The target is the oxytetracycline polyketide synthase acyl carrier protein from Actinomycetes.

Target sequence: MTTRELLSLDDLRRILREAAGDDDTVDIDGDILDTPFVELGFDSLAILETVSRVSREFSVALPDEVVERCDTPRAFLEDVNRTLTGV

Starting nanobody, numbered sequentially rather than by an antibody scheme: QVQLQESGGGLVQTGGSLRLSCKASGRTSDILIAAWSRQAPGKQREFVASIWIDSGSTYYSGSVKGRFTVSRDNAKETVYLQMNDLKPEDSAVYYCAAEVASNPGGRLTADDYWGRGTQVTVSS

This is the structural model for those sequences.
């Protein structure tokens, strides 16, 4: 039995805030799972930075295509956690 | 805590179909991801397909996409792999796996659980 850390929604919220910098107009504390990142106020540069930060923090290789195929927090969490579990 | 039991393997001719089942028991409500992997003699185990239990989102390896379908029946605690258009290179032991949530110390973590496997043999 192998135990591994996964990316939680709260982890993603924290990292999104770090990647976006000092943008207080973005409300991501609510029910955001199915709201596209662009509607949450994140551009592709912020999402690329988020991917980079997740890759570093969780020691996982994430291809840039994650930005293109994952338009919501749910899709992002699923994609990252599938990679982390290897399934 | 979670036990997985595969069934449905057997001998089938090229072009045929099989449906594998994976019955989960124990603390099944914490299963996040169910997956199928396979291992042929002399090869490393490889990912086949997975399904997120909550959303139903599915993922496939390139070698099986379009031919295999993973699905779930949460009421029966069972995950399926429908394998169509089978080829000799699909011959392998197929394993069911589950990623089961655990939350020690408040961080999201998951534990791997694996079944014992079921043999699929595709003849020419």
């Amino acid at each position: 039995m192998t135990t591994r850390e996964l990316l939680s929604l709260d982890d993603l919220r924290r990292i999104l805030r770090e990647a976006a910098g000092d943008d207080d107009t973005v409300d991501i504390d609510g029910d955001i799972l199915d709201t596209p990142f662009v509607e949450l106020g994140f551009d592709s540069l912020a999402i690329l930075e988020t991917v980079s930060r997740v890759s570093r923090e969780f020691s996982v290789a994430l291809p840039d295509e994650v930005v293109e195929r994952c338009d919501t927090p749910r899709a992002f969490l699923e994609d990252v956690n599938r990679t982390l579990t290897g399934v | 805590q979670v036990q997985l039991q595969e069934s449905g393997g057997g001998l089938v001719q090229t072009g045929g179909s099989l449906r594998l089942s994976c019955k989960a028991s124990g603390r099944t409500s914490d299963i996040l991801i169910a997956a199928w992997s396979r291992q042929a003699p002399g090869k490393q185990r490889e990912f086949v397909a997975s399904i997120w239990i909550d959303s139903g989102s599915t993922y496939y390896s390139g070698s099986v996409k379009g031919r295999f379908t993973v699905s779930r029946d949460n009421a029966k605690e069972t995950v399926y792999l429908q394998m169509n258009d089978l080829k000799p290179e699909d011959s392998a032991v197929y394993y069911c796996a589950a990623e089961v949530a655990s939350n020690p110390g408040g961080r999201l973590t998951a534990d791997d659980y694996w079944g014992r496997g079921t043999q699929v043999t595709v003849s020419s």

All structures and binding effects here are computed estimates, which only experiments could confirm.

Would you expect L32→Y to loosen the nanobody's hold on the target?

Prediction: Yes, it loosens it greatly. Binder L32, in CDR1, only grazes target L6. With the larger, aromatic tyrosine there, no reliable bound structure emerges. The ring may be hard to accommodate in this particular sequence, but there are no contacts to confirm that.

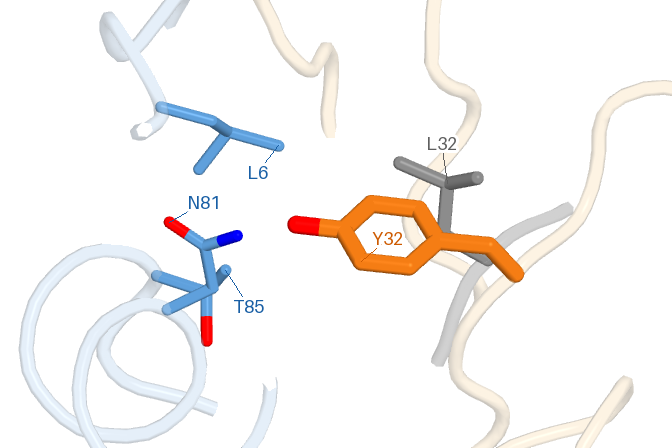
L32→Y near target L6, N81 and T85, with the old side chain in gray, the new one in orange and target residues in blue. Dashes in these pictures mark polar contacts in a single prediction; the text goes by what most predictions agree on, which may be fewer bonds.

How should the Y59→E mutant rank against the starting design?

Prediction: Below it. In CDR2, Y59 rests against target R82. Glutamate keeps that contact and adds a salt bridge, but binder S57 loses its hydrogen bond to target E78. The new charge pair probably fails to repay the loss of that bond and of the aromatic ring.

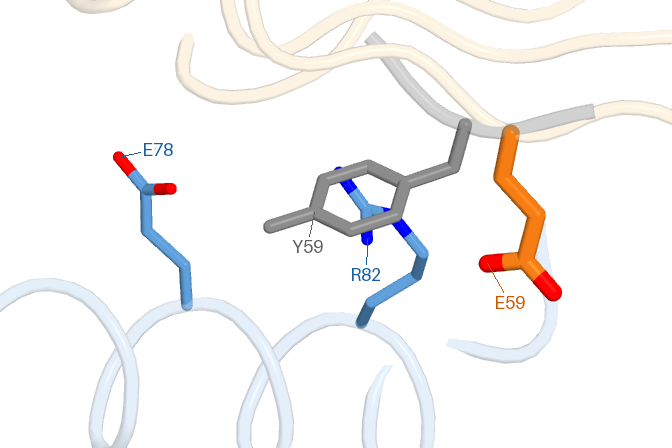
Y59→E with target E78 and R82.

Does T109→L raise, lower or preserve binding?

Prediction: It raises it, and this mutant becomes the working design. Position 109 lies in a stretch of CDR3 that runs alongside the target's N-terminal segment. Threonine touches target R4 and E5, whereas leucine lies against T3 and E5. The longer hydrophobic side chain may cover the carbon atoms of these polar residues more effectively.

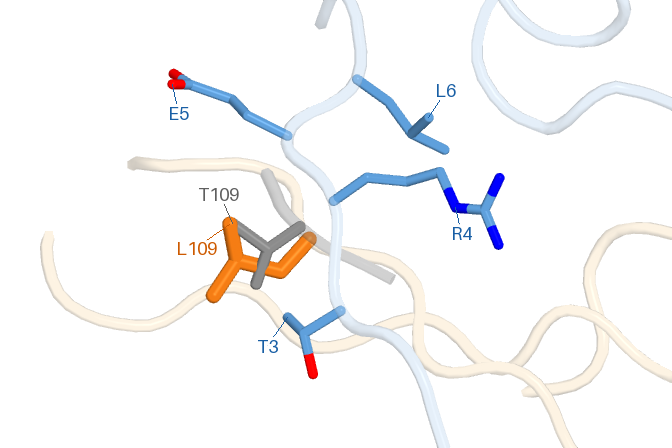
T109→L alongside target T3, R4, E5 and L6.

Would A35→G/D112→E outcompete the working design for the target?

Prediction: Plausibly not; they look evenly matched, and neither replacement is kept. Without its methyl group, CDR1 position 35 hardly reaches target V87. In CDR3, E112 reproduces the aspartate's backbone hydrogen bond to target T2 and its salt bridge to R4. Binder W52 also picks up target R82, so small gains and losses may cancel.

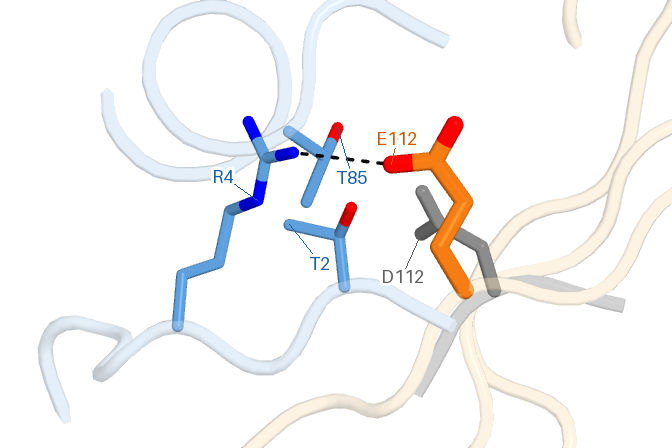
D112→E near target T2, R4 and T85.

Is the L109→G mutant predicted to bind more strongly?

Prediction: No, it appears to bind far more weakly, so leucine stays. Glycine removes the side chain that lies on target T3 and E5, and the complex can no longer be modelled with confidence. It may also make this stretch of CDR3 too flexible to pair well with the target's backbone.

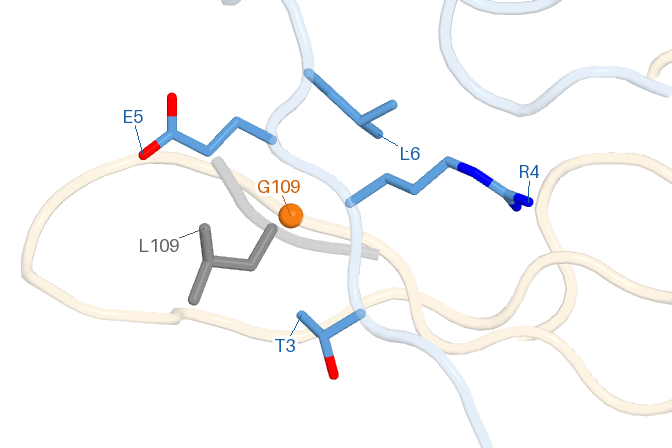
L109→G beside target residues T3 through L6.

Should we expect D54→E to weaken the binder's grip?

Prediction: No, the grip is essentially unchanged, and D54 remains. Either acid at this CDR2 position forms a salt bridge with target R74. Both partners can probably adjust enough to absorb the extra methylene group.

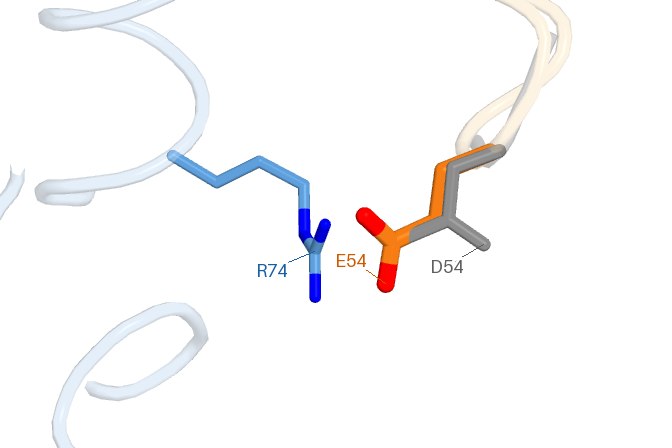
D54→E with target R74.

Where does I33→T rank relative to the working design?

Prediction: Below it. CDR1's I33 sits against V87, the target's last residue. Threonine is also branched, but it is smaller and more polar, and it makes no lasting contact. Binder A35 loses touch with V87 too, suggesting that isoleucine helps hold a hydrophobic pocket around the valine.

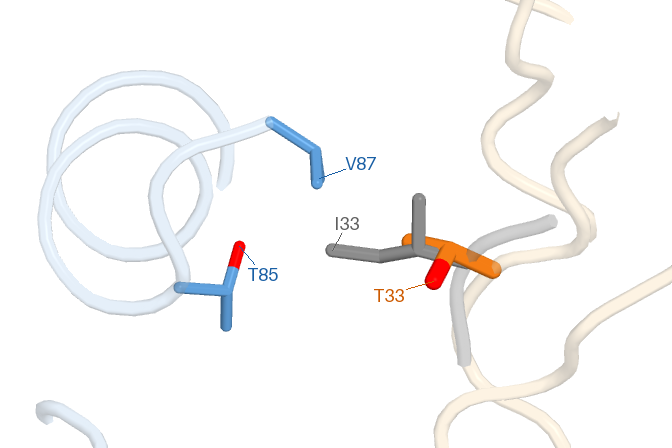
I33→T near target T85 and V87.

Is binding raised, lowered or preserved by L108→V/D112→Y?

Prediction: It is sharply lowered. In the working design's CDR3, L108 pairs its backbone with target L6 and touches L6 and S8, while D112 bonds to target T2 and R4. The mutant has no trustworthy placement on the target. Valine shortens one side chain and tyrosine removes the charge facing R4, so either or both could be responsible.

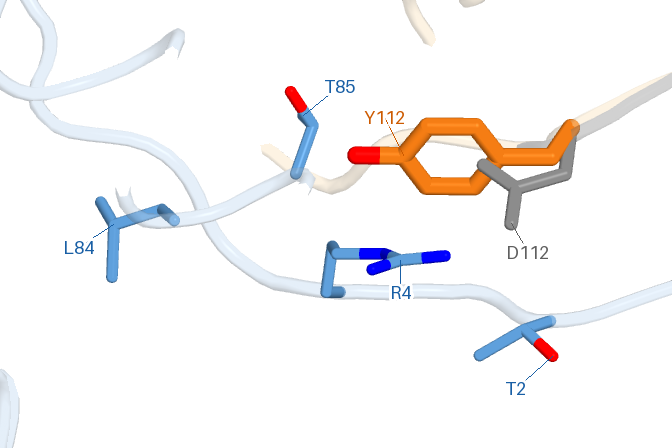
D112→Y laid onto the earlier design's pose, near target T2, R4, L84 and T85.

Could A35→W/L109→D beat the working design in a contest for the target?

Prediction: No, it would plausibly lose by a wide margin. Binder A35 normally meets target V87, and L109 meets T3 and E5, but this pair yields no convincing complex. Tryptophan might crowd the valine, and aspartate might be repelled by E5. The two effects cannot be separated here.

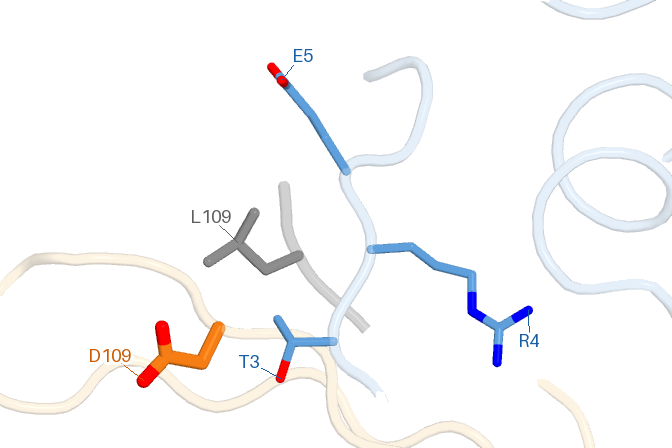
L109→D overlaid on the earlier design's pose, with target T3, R4 and E5.

Is stronger binding expected from E99→S/D111→N?

Prediction: No, binding appears much weaker, and the working design stands. Both positions are in CDR3, where E99 leans on target T85 and D111 contacts target M1 and T3, hydrogen-bonding to the latter. The replacements remove two negative charges and shorten residue 99. The resulting structure is too uncertain to show which change matters.

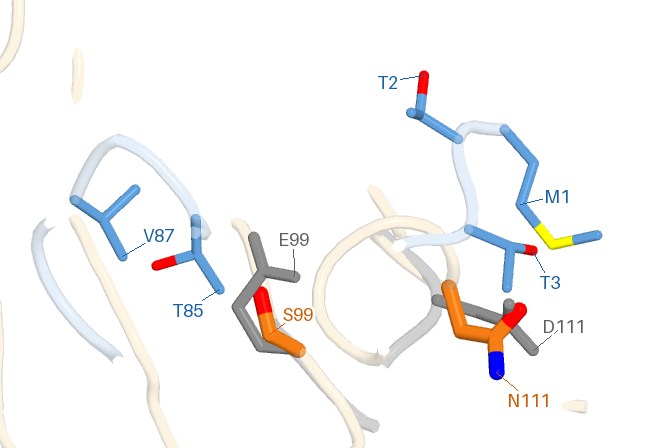
E99→S/D111→N placed on the earlier design's pose, among target M1, T2, T3, T85 and V87.

Would D111→N on its own loosen the hold?

Prediction: No, the hold is about the same, and D111 is retained. Asparagine has nearly the shape of aspartate and keeps the contacts with target M1 and T3, hydrogen bond included. Charge seems dispensable here, which points to E99→S, alone or in combination, as the cause of the previous loss.

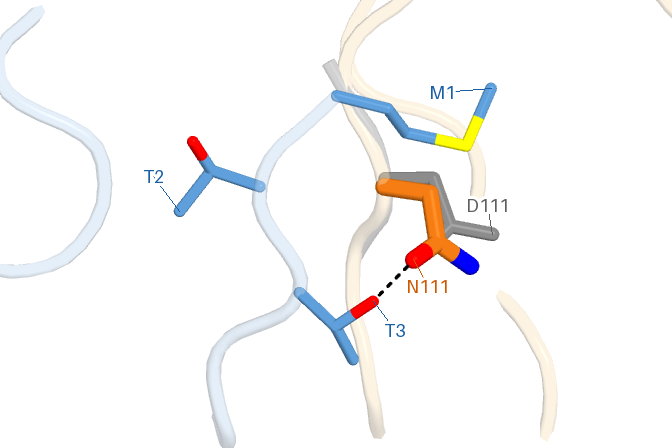
D111→N beside target M1, T2 and T3.

How should E99→I be ranked against the working design?

Prediction: Above it, so isoleucine is carried forward. Glutamate touches target T85, while isoleucine reaches both T85 and V87. A branched hydrocarbon probably suits the valine's surroundings better than a carboxylate does, and offers bulk that serine lacks. Elsewhere, binder W52 gains contact with target R82 and binder Y59 hydrogen-bonds to target E78, although binder D112 gives up its backbone bond to target T2.

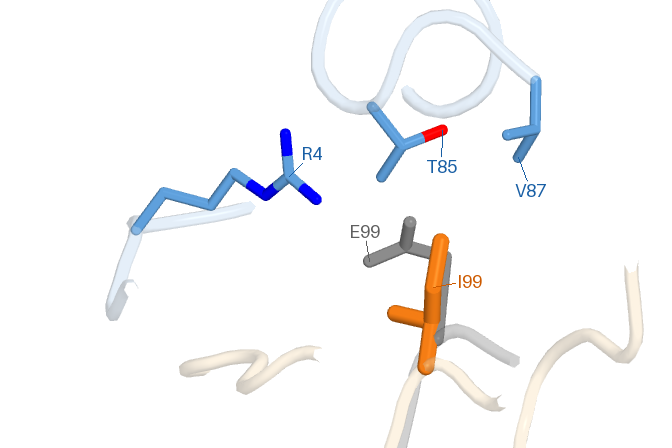
E99→I with target R4, T85 and V87.

Will W52→F increase, reduce or maintain binding?

Prediction: It increases it, and F52 joins the working design. This CDR2 tryptophan lies across E78, N81 and R82 on a target helix. Phenylalanine keeps only E78 and R82, and binder Y59 loses its new bond to E78. The smaller ring may sit more comfortably, but the contacts alone do not explain the gain.

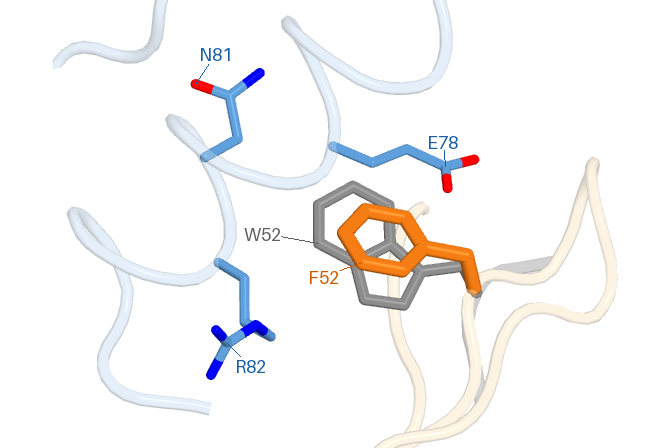
W52→F against target E78, N81 and R82.

Would the D54→E/S57→T mutant outcompete the working design?

Prediction: Probably not; the two look level, so the pair is left behind. Binder D54 now has no consistent partner, and E54 only brushes target R74. Further along CDR2, threonine preserves serine's hydroxyl group and its hydrogen bond to target E78, so little changes chemically.

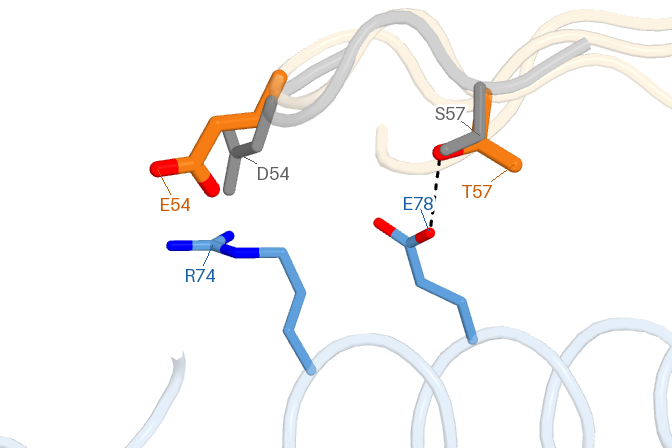
D54→E/S57→T near target R74 and E78.

Does D54→E alone make the current working design bind more strongly?

Prediction: No, it appears comparable, and aspartate stays again. This time glutamate forms a salt bridge with target R74 that D54 lacks. Charge pairs exposed to water often contribute little, which may be why this one brings no clear benefit.

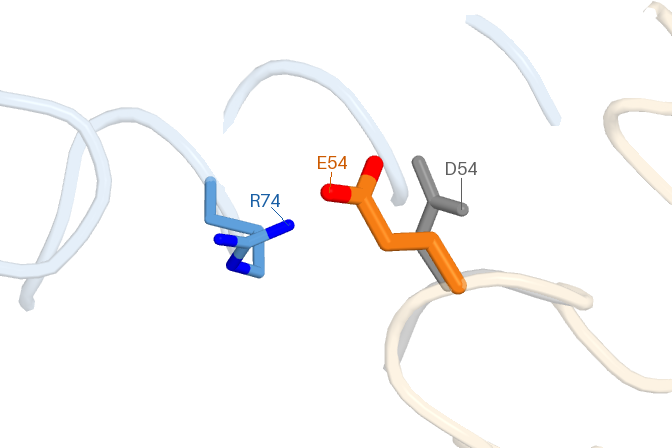
D54→E beside target R74.

Would you expect N103→D to slacken the nanobody's grip?

Prediction: No, the grip is much the same, and the replacement is not adopted. Neither asparagine nor aspartate at this CDR3 position engages the target consistently, so the added charge presumably sits too far away to matter.

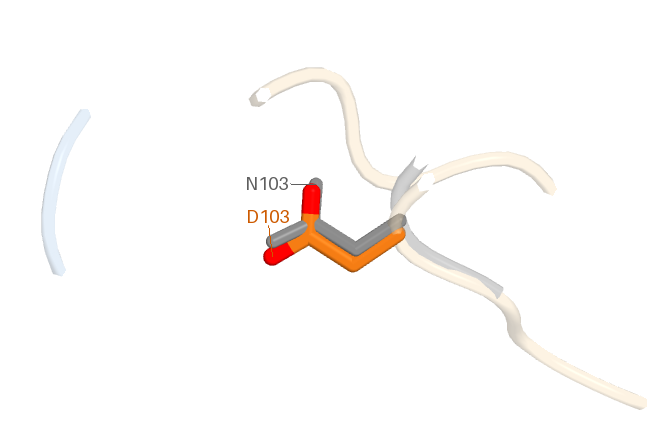
N103→D, with no target residue close enough to be drawn.

Where should L32→A be placed against the working design?

Prediction: Level with it, so L32 is kept. Trimming leucine to alanine removes only a glancing contact with target L6. The leucine side chain seems to contribute little to the interface.

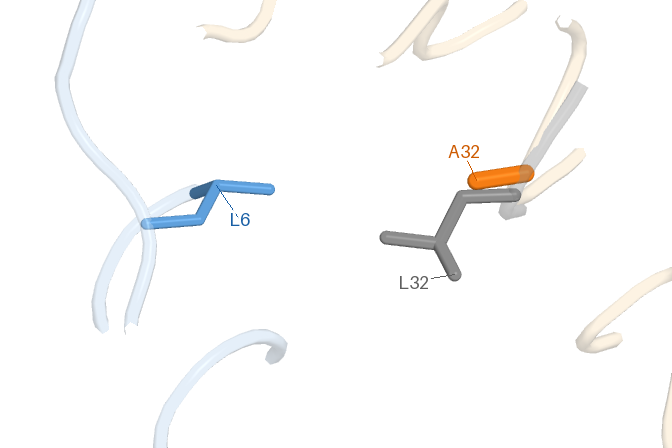
L32→A near target L6.

Does L109→P/A110→K strengthen binding, weaken it or leave it alone?

Prediction: It weakens it severely. Binder L109 covers target T3 and E5, while A110 pairs its backbone with target R4 and tucks against L6. No dependable binding mode is found for the mutant. Proline could distort this paired stretch of CDR3, and lysine could be too large for alanine's place, though neither is tested alone.

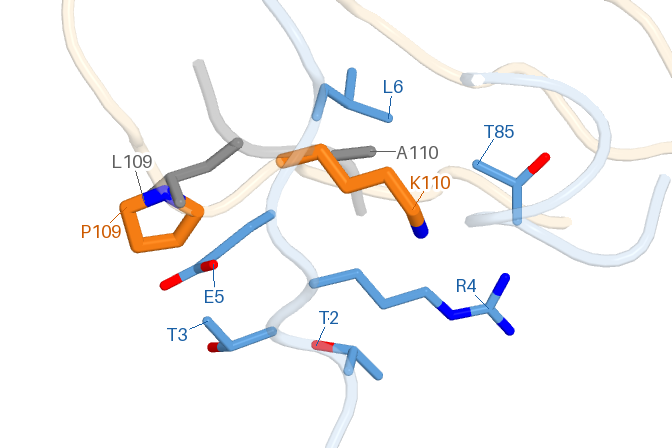
L109→P/A110→K superimposed on the earlier design's pose, with target T2 through L6 and T85.

Would L32→Y/P104→I win out over the working design for the target?

Prediction: Yes, plausibly it would, and both replacements are kept. Where leucine only skims target L6, Y32 settles against L6 and N81 and hydrogen-bonds to N81, bridging the N-terminal segment and the helix. CDR3 position 104 has no stable target contact before or after. Nearby, binder G106 gains a backbone hydrogen bond to target S8 and binder L108 reaches target L7, while binder L109 lets go of target T3.

The same tyrosine is predicted to be very damaging in the starting design. Removing the proline may let CDR3 adjust around it, but I99 and F52 are also new since then, so no single replacement can take the credit.

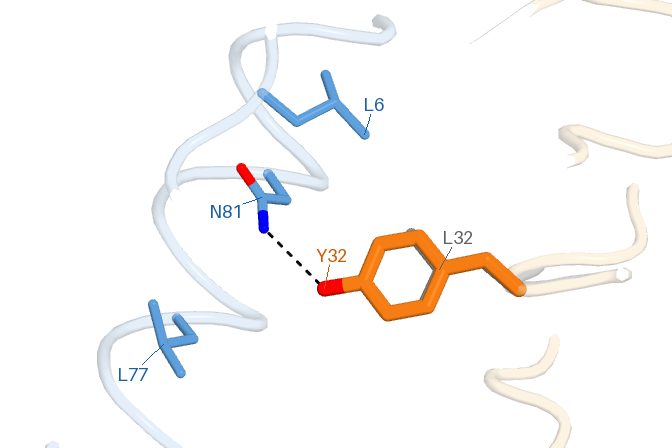
L32→Y with target L6, L77 and N81.

The best design overall carries L32→Y/W52→F/E99→I/P104→I/T109→L. It has a confidently modelled interface and is predicted to bind far better than the starting nanobody.

Final sequence: QVQLQESGGGLVQTGGSLRLSCKASGRTSDIYIAAWSRQAPGKQREFVASIFIDSGSTYYSGSVKGRFTVSRDNAKETVYLQMNDLKPEDSAVYYCAAIVASNIGGRLLADDYWGRGTQVTVSS

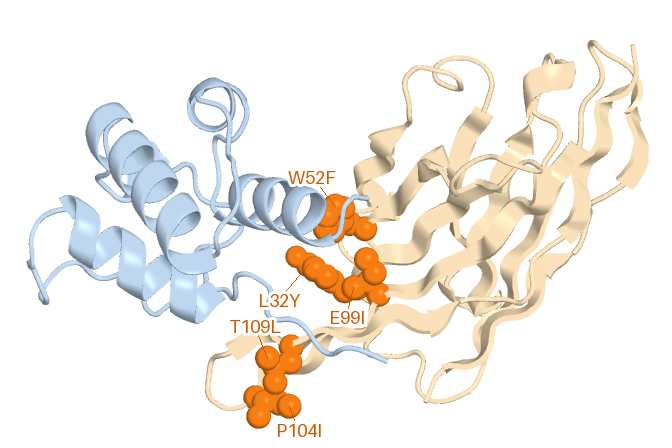
The final complex, with the target in pale blue, the binder in pale orange and side chains that differ from the start as orange spheres.

The predictions favor a binder that holds three parts of this target. Along the N-terminal segment, binder L108 and A110 pair their backbones with target L6 and R4, and leucine does better than threonine or glycine at 109. Binder position 111 accepts aspartate or asparagine for bonding to target T3, and either acid at 112 can pair with target R4.

Around the target's C-terminal V87, the preference is for hydrophobic side chains: binder I33, A35, F47 and I99, with S50 bonding to the valine's backbone. On the helix, the predictions favor aromatic F52 and Y59 against target R82, with hydroxyl groups at binder 55 and 57 for target E78. Binder Y32 can link target L6 and N81, but it is favored only in the design that also has I104, I99 and F52.

The single replacements to avoid are glycine at 109, threonine at 33 and glutamate at 59. Paired mutants also cast suspicion on a bulky residue at 35 or 110, serine at 99, valine at 108, proline or aspartate at 109, and tyrosine at 112. Extra salt bridges from binder 54 or 59 bring no predicted gain, so this target seems to reward well-fitted hydrophobic side chains and an undisturbed CDR3 backbone pairing more than added charge.